The target is a BrnT family toxin from Actinomycetes.

Target sequence: MTWTEESEDHIARHGVTPEEVQEALYTRPRWITPGRGETTLVFAMTDAGRYLLVVIAPAHDGGAYVVTARDLNDSERRTFRRKGR

Starting antibody Fv, with heavy and light chains each numbered sequentially: VH: QVQLVQSGAEVKKPGSSVKVSCKASGYGLLIYTISWVRQAPGQGLEWIGGIFVLLSLTNYNAKFQGRVTITVDKSTTTAYMELSSLRSEDTAVYFCARNIAGPITDDDEVWGQGTTVTVSS VL: DIQMTQSPSSLSASVGDRVTITCKASQSIIPMVAWYQQKPGKAPKFLIYAADSRASGVPDRFSGSGSGTDFTLTISSLQPEDFATYFCLQTLLYPETFGQGTKLEIK

Predicted starting complex, target first:
């Protein structure tokens, strides 16, 4: 995953670490759907049971930028539990 | 803290073009989308398009495709929206706004003050 | 394209009332719906994002909810400063689409 200083600083405001984001992106189960533009939404749960939304975008090297990450809100958790089970 | 300051009011003739600027001050631009929204007198809000700054990736409302160009100058942190072939129906207040790229998923949104564009013969 | 149908178009209520404004999406969506307050001559003010998350500095009396196609903004105890027009916006997919607006008038 590719990071910018802006994105790392931004997720820290939500109390989310880069390690938690990597866990969410590379472990199962997760639900992935297109977002507007070239973005992709990843709904996932960490091993510790933390529900995260991660927003990614294409990187120049064929990988992805992490744009932002945060905890799911109530509406998102309800949606994820239905689809990610 | 980020502020968006837009250029001043414009009076234009039909068939001409207008270019509105939106200068961002403060921290953070790359992970954001700068969006353009307009509001005709007494009407609702209409999305024109936006630019994801990091990738210089633009998206336009099909209604404006072919008449609108959105750009950003990263060195001056200024976004621009140019609308060509103006008609009287384009009379509106034009706003820029900044939020995290992708769907609006965060409380980090800022709006410009608006720019009135009047198209009259 | 996703259409947002907002209702009611206008509403009169008294200070202290509970007010509910709804938006219906033309298809089921992930709840990436924002709500805005706008007063005459001003830019829209960001209230709610992701259906139920309150933006910074927005009073607790404002709340959002919804999933699928049905989304609501609720003001639990209307204050005089809440006299404004309210818009929903779906932000999941381009083009972004606003609801038509709800003009809230205080009796």
């Amino acid at each position: 995953m590719t990071w910018t200083e802006e994105s790392e600083d931004h997720i820290a405001r939500h109390g989310v670490t880069p390690e938690e984001v990597q866990e969410a992106l590379y472990t199962r189960p997760r639900w992935i759907t297109p977002g507007r533009g070239e973005t992709t939404l990843v709904f996932a749960m960490t091993d510790a049971g933390r529900y995260l939304l991660v927003v990614i975008a294409p990187a120049h090297d064929g990988g992805a930028y992490v744009v932002t990450a945060r905890d799911l809100n109530d509406s998102e958790r309800r949606t994820f539990r239905r689809k990610g089970r | 803290q980020v502020q968006l300051v837009q250029s001043g009011a414009e009076v234009k003739k039909p068939g001409s073009s207008v270019k509105v600027s939106c200068k961002a001050s403060g921290y953070g631009l790359l992970i954001y989308t700068i969006s353009w929204v307009r509001q005709a007198p007494g009407q609702g809000l209409e999305w024109i398009g936006g630019i994801f700054v990091l990738l210089s990736l633009t998206n336009y409302n099909a209604k404006f495709q072919g008449r609108v160009t959105i750009t950003v100058d990263k060195s001056t942190t200024t976004a621009y929206m140019e609308l060509s072939s103006l008609r009287s129906e384009d009379t509106a207040v034009y706003f820029c706004a900044r939020n995290i790229a992708g769907p609006i998923t965060d409380d980090d949104e800022v709006w410009g003050q608006g720019t009135t564009v009047t198209v009259s013969s | 394209d996703i259409q947002m149908t907002q209702s009611p178009s206008s509403l009169s209520a008294s200070v202290g009332d509970r007010v509910t404004i709804t938006c219906k999406a033309s298809q089921s969506i992930i709840p990436m719906v924002a709500w805005y307050q706008q007063k005459p001559g001003k830019a829209p003010k960001f209230l709610i994002y992701a259906a139920d998350s309150r933006a910074s500095g927005v009073p607790d009396r404002f709340s959002g909810s919804g999933s699928g196609t049905d989304f609501t903004l609720t003001i639990s105890s209307l204050q005089p400063e809440d006299f404004a027009t309210y818009f929903c916006l779906q932000t999941l997919l381009y083009p972004e689409t606003f609801g038509q607006g709800t003009k809230l008038e205080i009796k």

Nothing here is measured: every structure and every outcome comes from a computer prediction.

## Round 1: light A50H

Light A50H is predicted to bind worse than the starting design. The backbone of light Ala50, in CDR-L2, hydrogen-bonds to target Asn73. Histidine trades that bond for contacts with target Arg70 and Glu76, and light Gly66 loses its bond to target Ser75. The larger ring probably unsettles this polar patch, and the starting design remains the current lead.

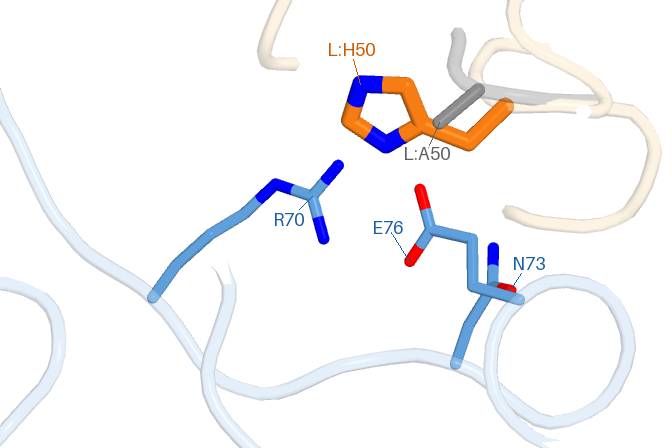
Light A50H with target Arg70, Asn73 and Glu76; the old side chain is gray, the new one orange and target residues blue. Here and below, any dashes link polar atoms that lie close in one sampled model; the discussion ignores those that don't recur across predictions.

## Round 2: heavy A101F, light Y94E

Heavy A101F with light Y94E is computed to be unfavorable. Heavy Ala101 only grazes the target, whereas phenylalanine presses against target Gly37, Thr39, Ala57 and Val67. It may crowd heavy Phe52, which loses contact with target Ala57. Light Glu94 keeps the tyrosine's contact with target Arg36 but not with Gly37. Either substitution could be responsible, and neither is kept.

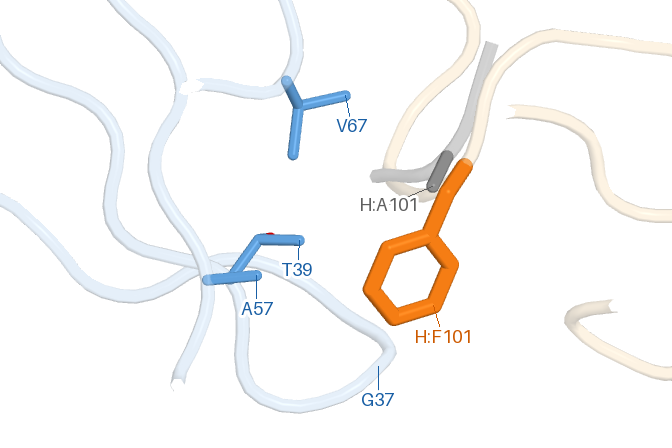
Heavy A101F with target Gly37, Thr39, Ala57 and Val67.

## Round 3: heavy Y32T, heavy D108P

With heavy Y32T and D108P, predicted affinity falls sharply. Heavy Tyr32 makes little contact, but heavy Asp108 rests against target His10 and forms a salt bridge with target Arg13. Proline removes that charge and may distort CDR-H3, although the variant cannot be placed reliably enough to check.

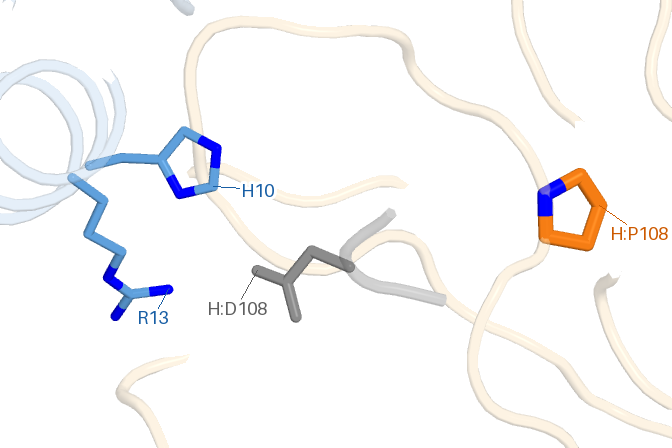
Heavy D108P, overlaid on the earlier design's pose, with target His10 and Arg13.

## Round 4: light E96Y

Light E96Y is expected to hurt badly. Light Glu96, in CDR-L3, forms a salt bridge with target Arg36, and with tyrosine there the prediction finds no dependable binding arrangement. Since this substitution comes alone, the position clearly matters, probably through lost charge, added bulk or both.

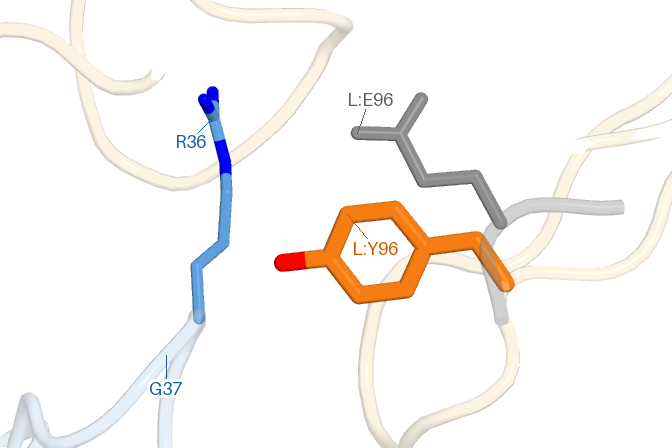
Light E96Y with target Arg36 and Gly37.

## Round 5: heavy L57K

Heavy L57K is predicted to bind better. Heavy Leu57, in CDR-H2, lies against target Glu38 but offers nothing to its charge. Lysine preserves the contact and adds a salt bridge, the likely source of the gain. Heavy Leu55 now also touches target Glu38, while heavy Leu54 leaves target Thr4. This variant becomes the current lead.

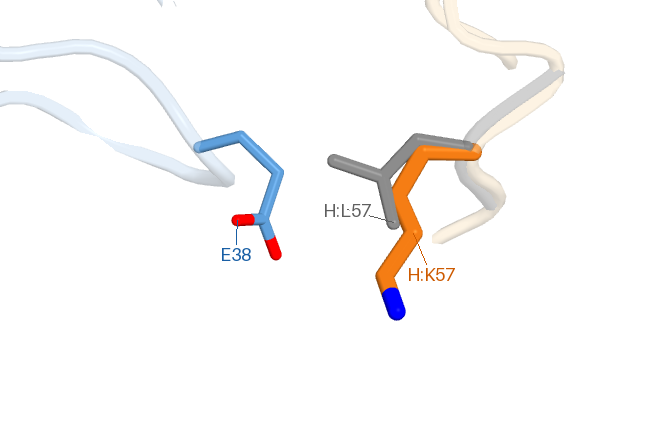
Heavy L57K with target Glu38.

## Round 6: light S53R, light Y94Q

Light S53R with Y94Q comes out far behind the current lead in the prediction. Light Ser53 hydrogen-bonds to target Asn73. Arginine reaches the backbone of target Asp71 instead and sits near target Arg70, where the positive charges presumably repel. Light Gln94 also gives up the tyrosine's contact with target Gly37, so the cost may be shared.

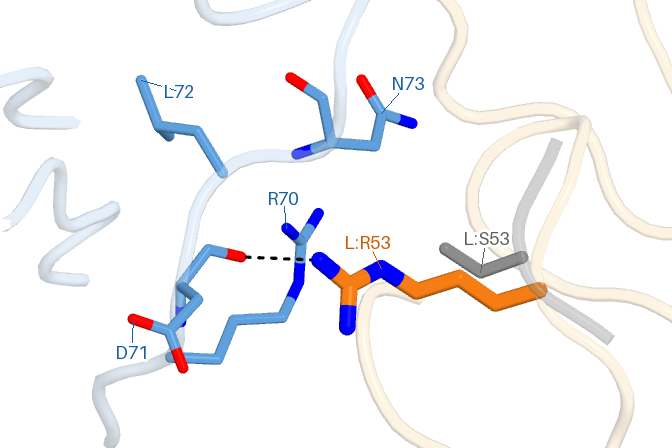
Light S53R with target Arg70, Asp71, Leu72 and Asn73.

## Round 7: heavy L30R, heavy F52M

Predicted affinity falls with heavy L30R and F52M. Heavy Leu30 lies against target Glu6 and bonds to it through the backbone. Arginine scarcely reaches that glutamate, and heavy Ile31 loses its own backbone bond to it. At heavy position 52, methionine touches target Tyr65 where phenylalanine touched target Ala57. A loosened CDR-H1 is a plausible cause, but the two effects cannot be separated.

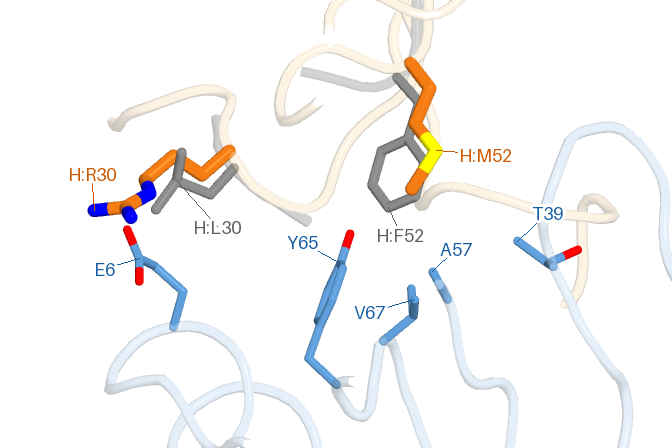
Heavy F52M and L30R with target Glu6, Thr39, Ala57, Tyr65 and Val67.

## Round 8: light L92M, light Y94W

Light L92M with Y94W leaves predicted affinity about the same. Methionine loses the bond between the backbones of light Leu92 and target Arg36. Tryptophan covers target Arg36 and Gly37 as tyrosine does, suggesting that either aromatic ring can serve. The current lead is unchanged.

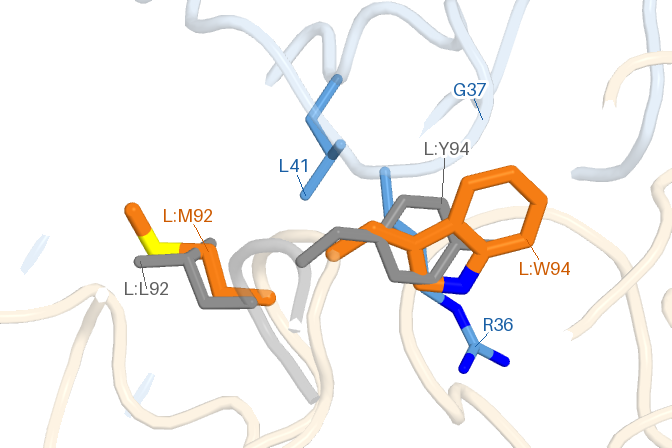
Light L92M and Y94W with target Arg36, Gly37 and Leu41.

## Round 9: heavy Y32F, heavy D108R

Together, heavy Y32F and D108R are expected to hurt. Heavy position 32 stays marginal to the interface. Heavy Arg108 still contacts target His10, but the salt bridge to target Arg13 gives way to neighboring positive charges. This and round 3 suggest a preference for an acid here, although both also alter heavy Tyr32.

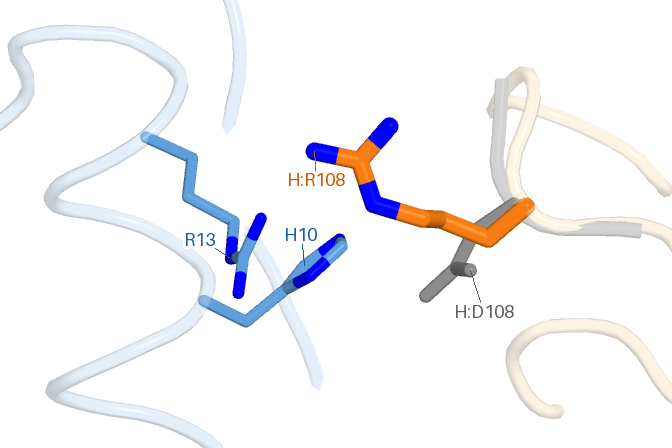
Heavy D108R with target His10 and Arg13.

## Round 10: heavy T105P

Heavy T105P is computed to be roughly neutral. This CDR-H3 side chain shifts from target Leu53 to target Val55 and Thr68, while the backbone bond to target Arg70 survives, which may explain the tolerance. Nearby, heavy Pro103 loses contact with target Gly35 and Arg36. The current lead keeps threonine.

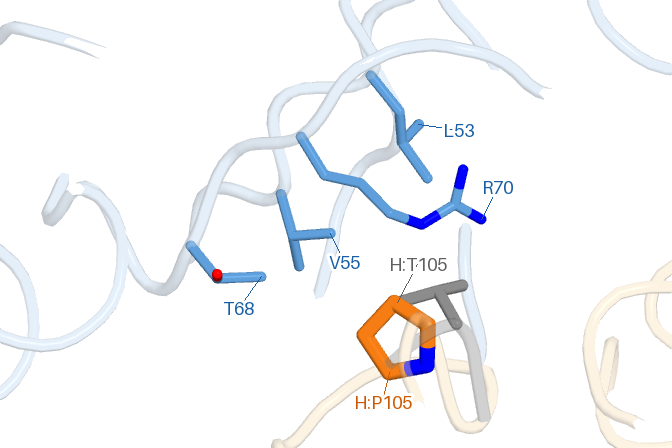
Heavy T105P with target Leu53, Val55, Thr68 and Arg70.

## Round 11: heavy T33V, heavy S56G

Heavy T33V with S56G comes out ahead in the prediction. Neither position, in CDR-H1 and CDR-H2 respectively, touches the target consistently before or after. Heavy Leu54 regains target Thr4 and heavy Pro103 loses target Arg36, so the contacts offer no clear explanation. An effect on loop shape is possible. Both substitutions join the current lead.

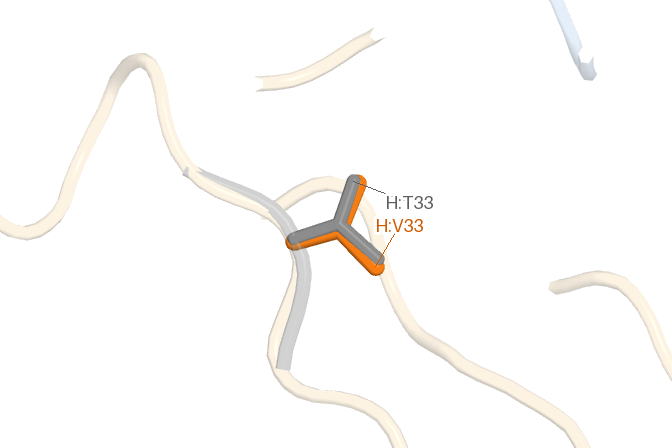
Heavy T33V, with no target residue near enough to draw.

## Round 12: heavy Y27N, light I30H

The variant with heavy Y27N and light I30H is predicted to bind worse. Heavy Tyr27 lies along target Glu6 and Asp9 and hydrogen-bonds to the latter, whereas the shorter asparagine makes no lasting contact. Light Ile30 sits on a largely hydrophobic patch of target Trp31, Thr33 and Phe43, which histidine abandons for target Ser75 and Thr79. Either loss could account for the result.

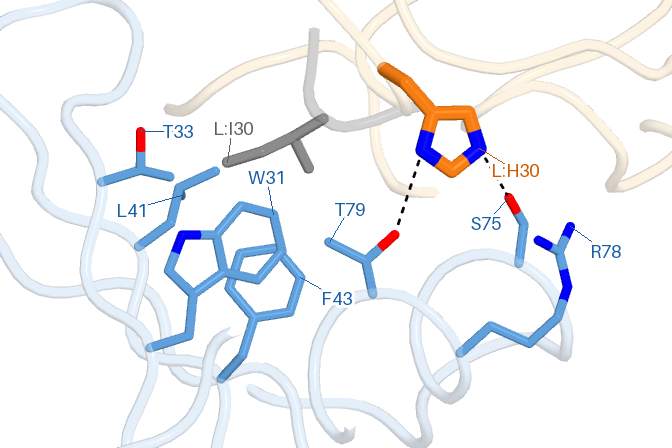
Light I30H with target residues including Trp31, Thr33, Phe43, Ser75 and Thr79.

## Round 13: heavy L54N, light P31K

Heavy L54N with light P31K is computed to be strongly unfavorable. Heavy Asn54 replaces leucine's packing against target Thr4 and Tyr65 with hydrogen bonds to target His60 and Tyr65. Light Lys31 keeps proline's contact with target Ser75, bonds to it and reaches target Glu76. However, heavy Tyr27 loses target Glu6 and Asp9, so the new bonds may come at the price of a shifted interface.

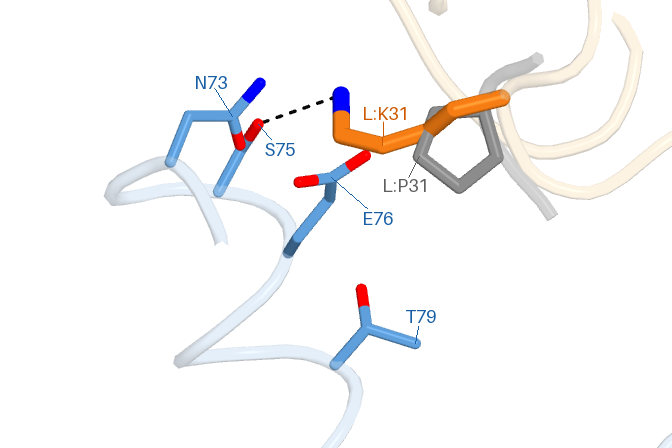
Light P31K with target Asn73, Ser75, Glu76 and Thr79.

## Round 14: heavy I104V, light I30Q

Heavy I104V with light I30Q comes out behind in the prediction. Heavy position 104 only brushes target Arg36 with either side chain. Light Gln30 leaves target Trp31, Thr33 and Phe43 to hydrogen-bond with target Thr79. As in round 12, a polar bond seems a poor exchange for hydrophobic packing, though neither round isolates this position.

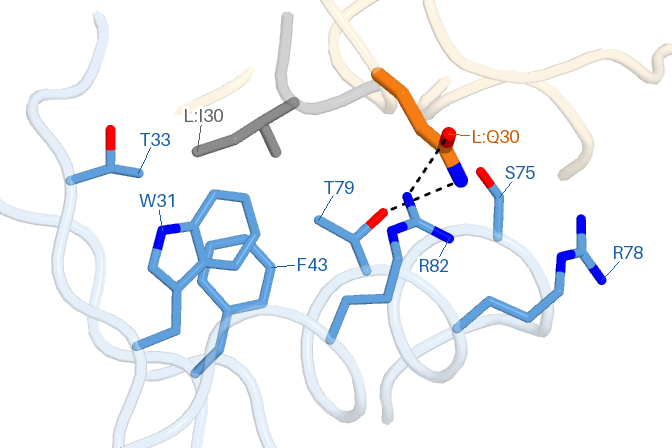
Light I30Q with target residues including Trp31, Thr33, Phe43 and Thr79.

## Round 15: heavy G102W

Heavy G102W makes predicted affinity fall steeply. The backbone of heavy Gly102 hydrogen-bonds to target Arg36. Tryptophan loses that bond while pressing against target Gly35, Arg36 and Leu41, and heavy Tyr27, in another loop, detaches from target Glu6 and Asp9. There is probably too little room for such a large ring without moving the antibody.

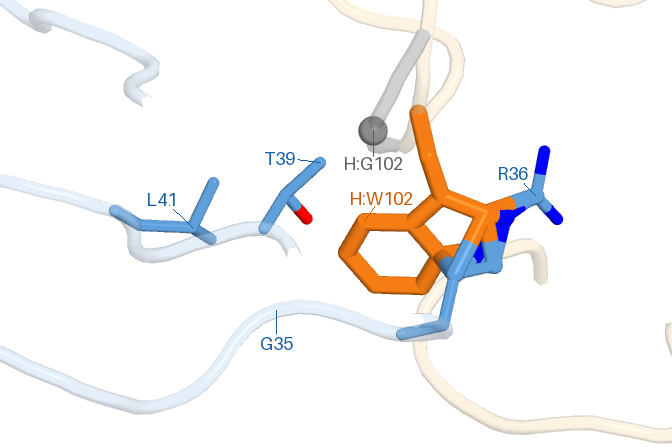
Heavy G102W with target Gly35, Arg36, Thr39 and Leu41.

## Round 16: heavy I104G, light E96D

With heavy I104G and light E96D, predicted affinity rises. Glycine gives up isoleucine's faint contact with target Arg36, and light Asp96 preserves the salt bridge with a shorter side chain. That arginine gains hydrogen bonds to heavy Asn99 and the backbones of heavy Ile100 and Ala101. Trimming the side chains may let it settle against CDR-H3, though neither substitution can be credited alone. Both are carried forward.

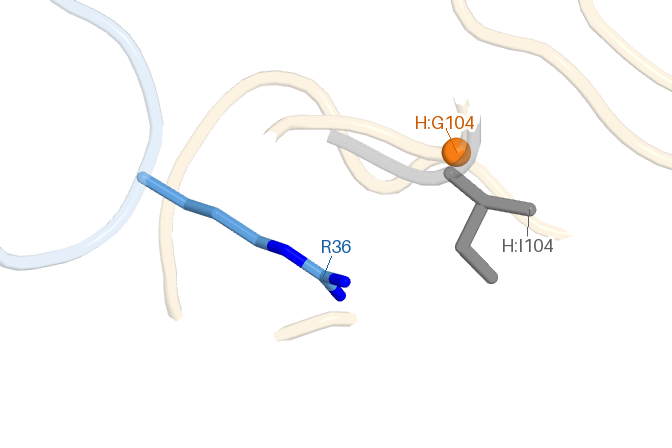
Heavy I104G with target Arg36.

## The final design

The best design of the series carries heavy T33V, S56G, L57K and I104G with light E96D, and is predicted to bind far better than the starting design.

Final sequence: VH: QVQLVQSGAEVKKPGSSVKVSCKASGYGLLIYVISWVRQAPGQGLEWIGGIFVLLGKTNYNAKFQGRVTITVDKSTTTAYMELSSLRSEDTAVYFCARNIAGPGTDDDEVWGQGTTVTVSS VL: DIQMTQSPSSLSASVGDRVTITCKASQSIIPMVAWYQQKPGKAPKFLIYAADSRASGVPDRFSGSGSGTDFTLTISSLQPEDFATYFCLQTLLYPDTFGQGTKLEIK

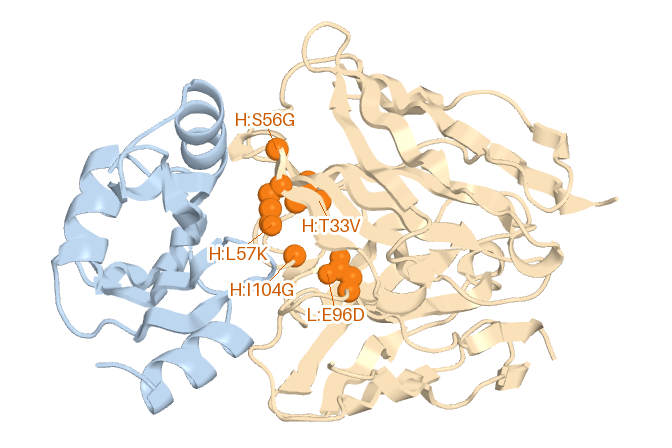
The whole final complex, with the target pale blue, the binder pale orange and side chains that differ from the start as orange spheres.

## What the target wants from a binder

The predictions favor a snug, polar site around target Arg36. It has an acid at light position 96, hydrogen bonds from heavy positions 99 to 102, and an aromatic ring at light position 94. Glycine suits heavy position 102 and, in combination with light Asp96, heavy position 104.

Elsewhere they favor complementary charge: heavy Asp108 opposite target Arg13, and heavy Lys57 beside target Glu38, although the final model shows that lysine in contact without its salt bridge. They also appear to favor nonpolar side chains at light position 30, against target Trp31 and Phe43, and at heavy position 54, against target Tyr65.

Hydrogen bonds complete the modelled interface. Heavy Tyr27 holds target Asp9, the backbone of heavy positions 29 to 31 holds target Glu6, and heavy Asp106 holds target His10 and His14. Small residues at light positions 50 and 53 suit target Asn73. Heavy Val33 and Gly56 are favored as a pair without steady target contact.

The predictions argue against bulky rings at heavy position 102 and light position 96, and perhaps heavy position 101. Paired substitutions also caution against positive charge near target Arg13 or Arg70, and against exchanging hydrophobic packing for new hydrogen bonds.